Researcher: The target is a YCII-related domain-containing protein from Actinomycetes: MDAAEKCLFNRLMMQHTMIVSFDQPIPDSDLDAYLKDVENLMTGSGHVRTFSARRHIRVAGDDHAPVFVATAVVQLGLADLAALNAAFAMPETFELIGRWQARHPYKVVWVNHEPLG

The starting binder is a nanobody of 119 residues: QVQLQESGGGLVQAGGSLRLSCAASGSTFSIIFMGWYRQAPGKEREFVAAISRSGSTKYRDSVKGRFTISRDNAKNTVYLQMNSLKPEDTAVYYCAALDSEGSRLFIYWGQGTQVTVSS

Where do they meet?

Modeller: Mainly along a helical stretch of the target, from Phe88 to Arg103. The target's Phe94 is surrounded by the binder's Phe33, Ala50, Ala96, Leu98 and Ile107 from the CDR loops, and Tyr37 and Phe47 from the framework. Numbering runs sequentially along each chain, without an antibody scheme. All structures and outcomes here come from prediction, not from measurement.

Researcher: Each candidate builds on the best design so far, the template. What does Ala96 to Leu do?

Modeller: Ala96, in CDR3, rests against the target's Phe94. The change is predicted to be harmful. Leucine still touches that ring, but the binder's Ile107 loses it, and Leu105 leaves the target's Phe88 and Ile97. The extra bulk probably displaces its neighbours.

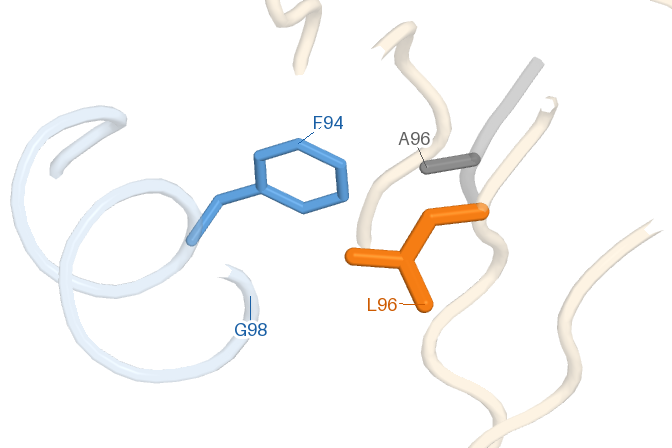
Ala96 to Leu, with the old side chain gray, the new one orange, and target Phe94 and Gly98 blue. Only one of the repeated predictions is pictured each time, with dashes for its possible hydrogen bonds; the discussion ignores those that don't recur across predictions.

Researcher: And Ile107 to Phe, also in CDR3?

Modeller: Ile107 lies on the target's Phe94, Ile97 and Gly98. This candidate ranks higher and becomes the template. Phe107 keeps those contacts and reaches the target's Gln101, while the binder's Ser103 gains a backbone hydrogen bond with target Trp110. A broad ring may suit the flat patch that glycine leaves on the helix.

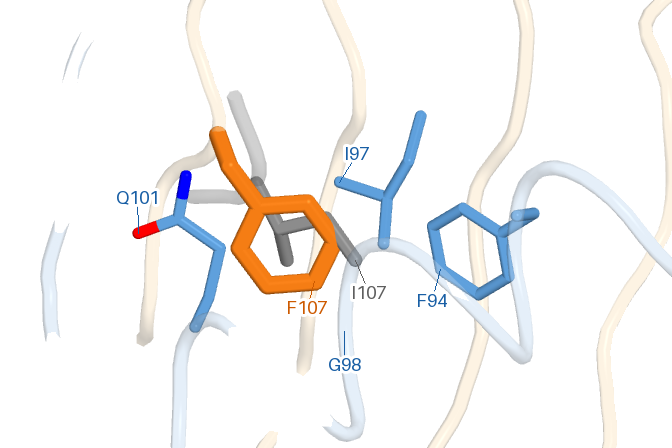
Ile107 to Phe beside target Phe94, Ile97, Gly98 and Gln101.

Researcher: What about Ser100 to Thr, Ser103 to Gly and Phe107 to Asp?

Modeller: In CDR3, Ser100 grazes the target's Trp110, Ser103 bonds to it, and Phe107 covers the helix. The candidate ranks far lower, with no reliable binding arrangement. Putting a charge on a hydrophobic patch is a plausible cause, though the changes cannot be separated.

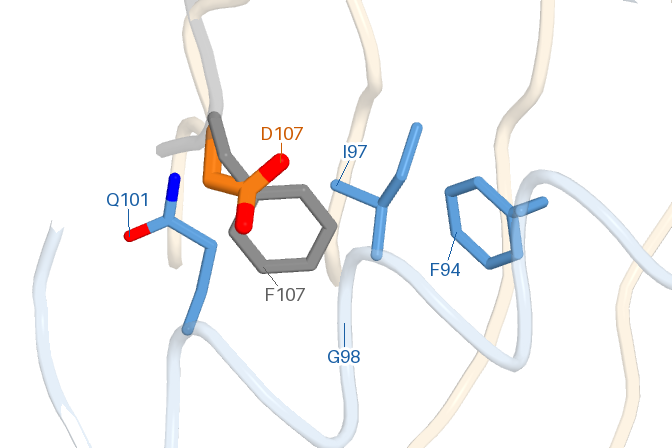
Phe107 to Asp with target Phe94, Ile97, Gly98 and Gln101.

Researcher: How about Phe33 to Met with Phe107 to Ser?

Modeller: Phe33, in CDR1, contacts the target's Ala89, Met90, Pro91 and Phe94, sharing that last ring with Phe107. The pair is predicted to be very harmful. Met33 keeps the same partners, but Ser107 holds no lasting contact, so losing the ring at 107 seems the likelier cause.

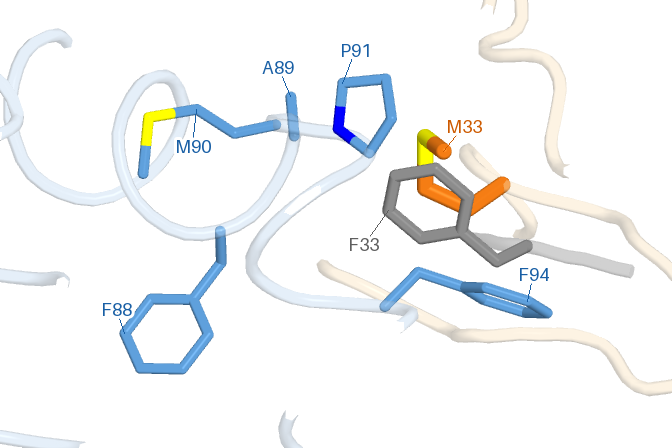
Phe33 to Met near target Ala89, Met90, Pro91 and Phe94.

Researcher: What happens with Ala50 to Tyr?

Modeller: Ala50, in CDR2, sits against the target's Phe94. This candidate ranks far lower. Tyrosine adds contacts with target Pro91 and Glu95, but the binder's Tyr37 loses its hydrogen bonds to the backbone of target Glu95 and Arg99, and binder Phe47 comes off Phe94. The large ring probably wedges the framework away from the helix.

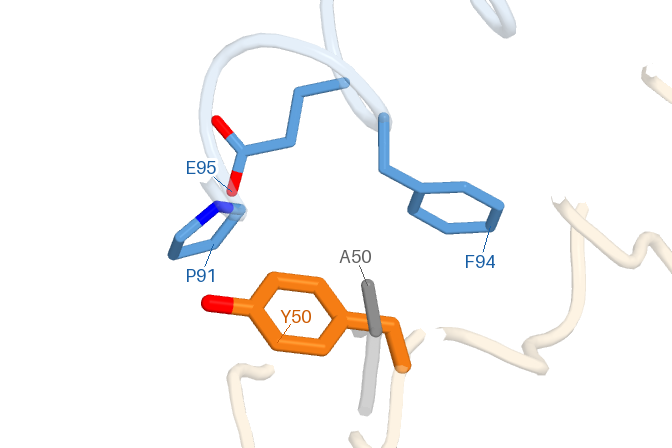
Ala50 to Tyr beside target Pro91, Phe94 and Glu95.

Researcher: And Phe33 to Ile, Ala50 to Trp and Arg104 to Met?

Modeller: Phe33 and Ala50 flank the target's Phe94, while Arg104, in CDR3, skims target Val108, Val109 and Trp110. Together the changes are predicted to be very harmful. Ile33 gives up the target's Ala89 and Met90, Met104 leans on Trp110, and Trp50 hydrogen bonds to target Glu95. The binder's Phe47 and Tyr37 again lose contacts, suggesting similar crowding.

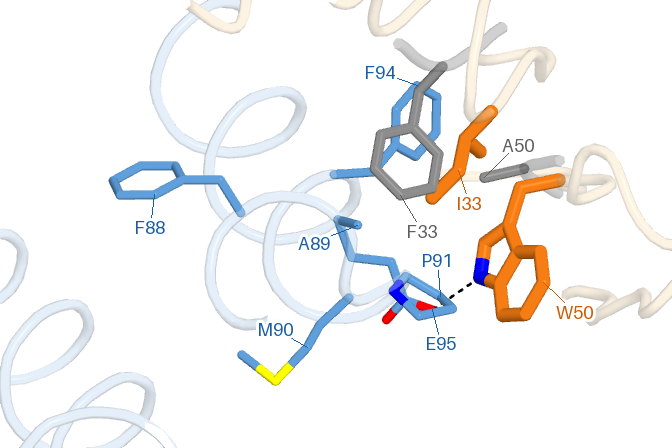
Phe33 to Ile and Ala50 to Trp near target Ala89, Pro91, Phe94 and Glu95.

Researcher: What of Lys58 to Val, Ala96 to Ile and Arg104 to Phe?

Modeller: Lys58, in CDR2, lies along the target's Pro91, Glu92 and Glu95; the other two make only light contact in this template. The candidate ranks lower. Val58 retains just Pro91, while Ile96 meets target Phe94 and Phe104 meets target Val109. The salt bridge from binder Glu44 to target Arg103 disappears. Removing a positive charge beside two glutamates could matter, as could bulk at 96.

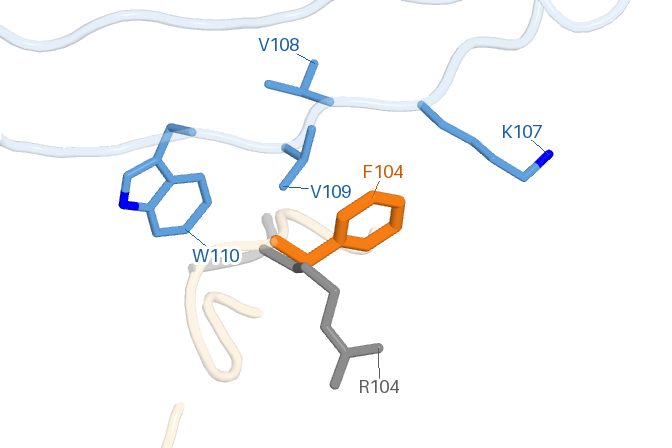
Arg104 to Phe beside target Lys107, Val108, Val109 and Trp110.

Researcher: How do Thr57 to Met, Ala96 to Phe and Ser100 to Phe fare?

Modeller: The old residues brush the target's Pro91, Phe94 and Trp110, respectively. The candidate ranks far lower, and its placement on the target is uncertain. Overfilling position 96 would fit the leucine result, but there are no dependable contacts to confirm it.

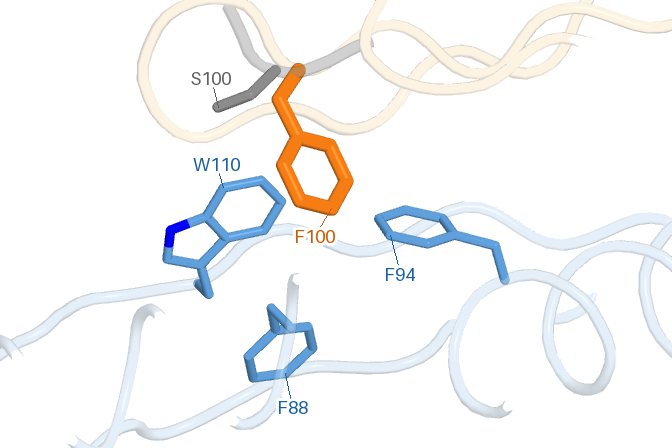
Ser100 to Phe with target Phe88, Phe94 and Trp110.

Researcher: And Ala50 to Asn with Phe107 to Asn?

Modeller: Both old residues offer nonpolar surfaces to the target's Phe94. The pair is predicted to be harmful. The binder shifts, with Asn50 hydrogen bonding to the target backbone at Ala89 and Asn107 at Phe94. Position 107 loses target Ile97 and Gln101, and binder Phe33 loses target Met90 and Pro91. The new bonds apparently do not repay the lost packing.

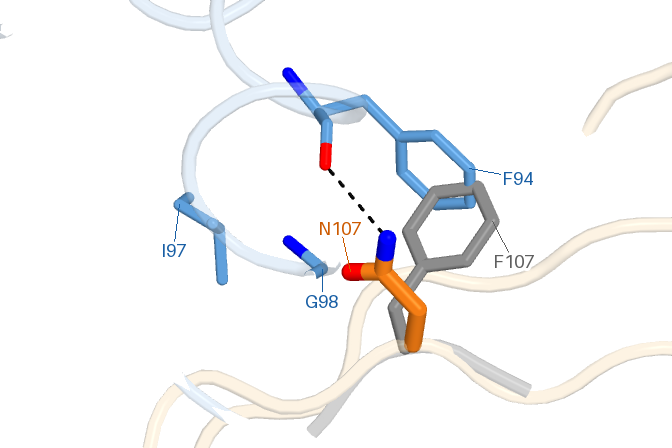
Phe107 to Asn near target Phe94, Ile97 and Gly98, with the old binder laid onto the new pose.

Researcher: What about Phe33 to Met, Gly35 to Ile and Ser103 to Phe?

Modeller: Phe33 presses on the target's Phe94, its CDR1 neighbour Gly35 just reaches it, and Ser103 bonds to target Trp110. This ranks far lower, with no trustworthy model of the complex. Isoleucine may not fit where glycine sits, but any of the changes could contribute.

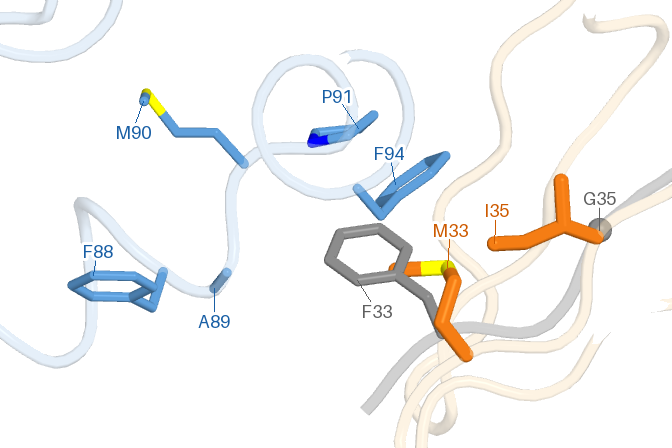
Phe33 to Met and Gly35 to Ile near target Ala89, Met90, Pro91 and Phe94.

Researcher: And Ile32 to Leu with Phe33 to His?

Modeller: Ile32 grazes the target's Phe88, and Phe33 covers Ala89 through Pro91, plus Phe94. The pair is predicted to be helpful and joins the template. Leu32 remains peripheral, while His33 keeps the packing and hydrogen bonds to the target backbone at Phe88, Ala89 and Met90. A ring with polar nitrogens probably suits the exposed backbone at this helix end, although neither change appears alone.

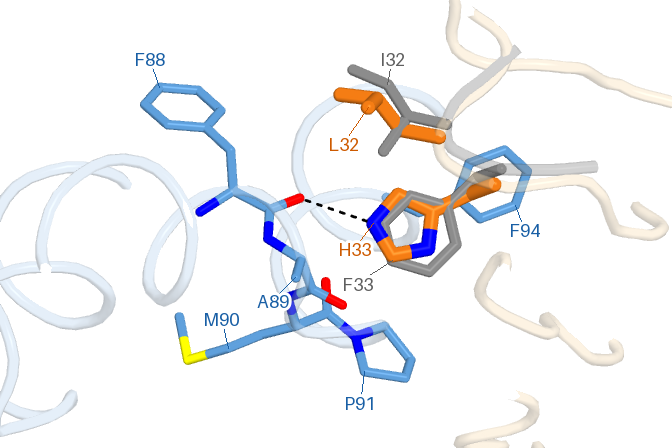
Phe33 to His and Ile32 to Leu beside target Phe88, Ala89, Met90, Pro91 and Phe94.

Researcher: What do Thr57 to Phe and Phe107 to Met do?

Modeller: Thr57, in CDR2, hardly reaches the target's Pro91, whereas Phe107 spans target Phe94, Ile97, Gly98 and Gln101. The candidate ranks lower. Phe57 stays marginal, and Met107 loses Gly98 and Gln101. A flexible chain seems to cover this patch less well than a ring.

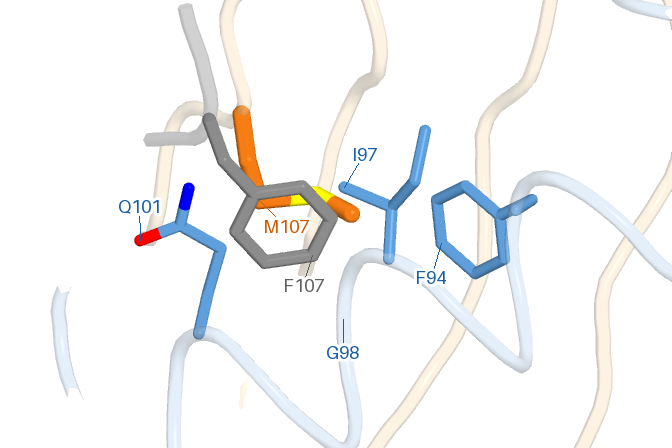
Phe107 to Met with target Phe94, Ile97, Gly98 and Gln101.

Researcher: And Phe107 to Leu alone?

Modeller: It replaces the same ring on the same patch, and is predicted to be very harmful. Leucine keeps the target's Phe94, Gly98 and Gln101 but misses Ile97. Shape seems to matter beyond hydrophobicity, though the contacts do not explain so large a drop.

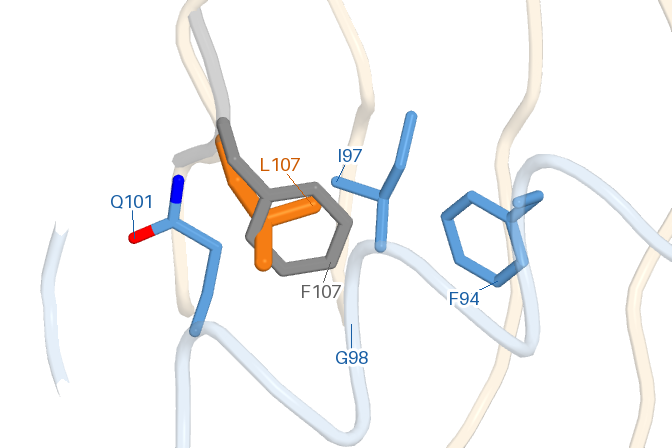
Phe107 to Leu with target Phe94, Ile97, Gly98 and Gln101.

Researcher: How about Asp99 to Ser, Ser100 to Ala and Leu105 to Gln?

Modeller: In CDR3, Asp99 has no stable partner, Ser100 brushes the target's Trp110, and Leu105 rests on it. This candidate ranks higher and becomes the template. Ser99 and Ala100 make no lasting contact, but Gln105 lies against target Val108 and forms a backbone-to-backbone hydrogen bond with it. Better pairing with that strand may outweigh losing the binder's Glu44 salt bridge. Since the new bond uses backbone atoms, any of the changes could help by reshaping the loop.

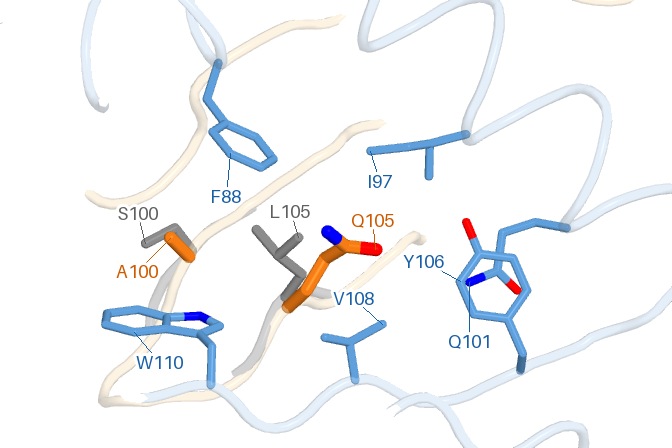
Leu105 to Gln and Ser100 to Ala near target Tyr106, Val108 and Trp110.

Researcher: What about Ala96 to Tyr with Ser103 to Trp?

Modeller: Ala96 touches the target's Phe94, and Ser103 pairs with target Trp110. The candidate ranks far lower and has no convincing docked position. Both changes put large rings in place of small side chains, so crowding is a reasonable guess.

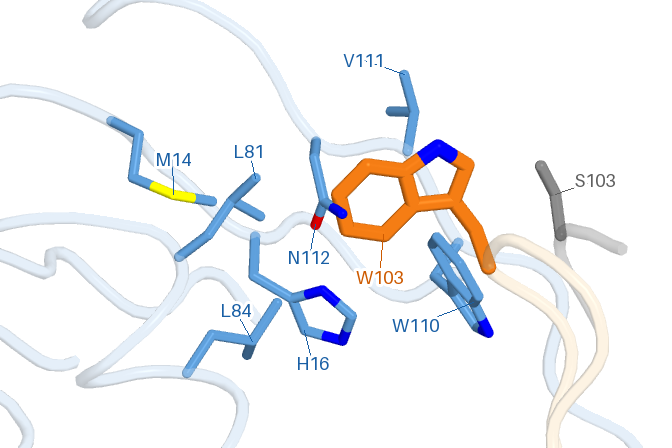
Ser103 to Trp near target Leu81, Leu84 and Trp110, with the variant laid onto the template's pose.

Researcher: And Glu101 to Leu with Arg104 to Gln?

Modeller: In CDR3, Glu101 has no regular contact with the target, and Arg104 only skims its Val108, Val109 and Trp110. The pair is predicted to be harmless, ranking about level, so the template stays. Leu101 remains unengaged, and Gln104 gains a backbone hydrogen bond with Trp110 without evident benefit. These side chains probably matter little.

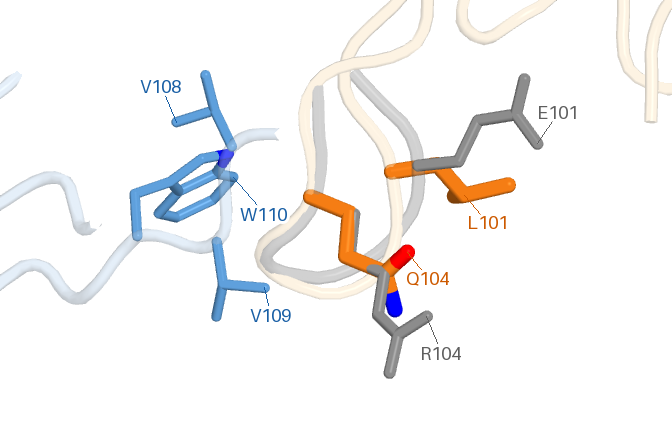
Arg104 to Gln and Glu101 to Leu with target Val108, Val109 and Trp110.

Researcher: Which design is best overall?

Modeller: The one carrying Ile32 to Leu, Phe33 to His, Asp99 to Ser, Ser100 to Ala, Leu105 to Gln and Ile107 to Phe. It ranks far higher than the start, and its interface is predicted with confidence: QVQLQESGGGLVQAGGSLRLSCAASGSTFSILHMGWYRQAPGKEREFVAAISRSGSTKYRDSVKGRFTISRDNAKNTVYLQMNSLKPEDTAVYYCAALSAEGSRQFFYWGQGTQVTVSS

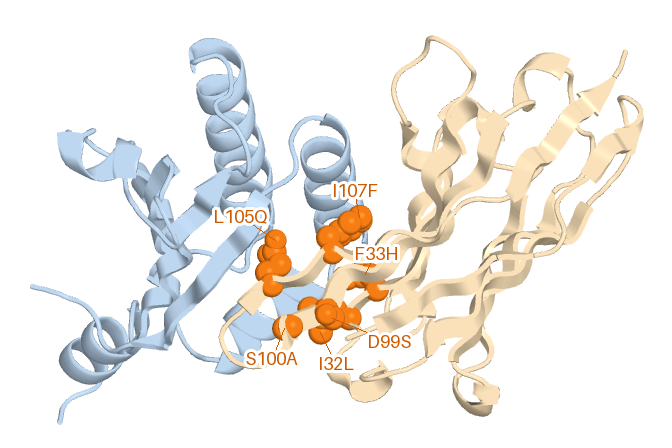
The final complex, with the target pale blue, the binder pale orange and side chains that differ from the start as orange spheres.

Researcher: So what does this target want from a binder?

Modeller: The predictions favor a close-fitting pocket around the target's Phe94. On the binder, that means phenylalanine at 107 across the helix, small alanines at 50 and 96, hydrophobic Phe47 and Leu98, and Tyr37 hydrogen bonding to the target backbone. With less certainty, since the changes come in groups, they favor a polar ring at 33, lysine at 58 beside the target's glutamates, and a CDR3 backbone that pairs through 103 and 105 with target Trp110 and Val108.

They disfavor extra bulk at binder positions 50 and 96, and trading the ring at 107 for an aliphatic, small polar or acidic side chain. New contacts are not expected to strengthen binding when they cost the existing fit around the target's Phe94.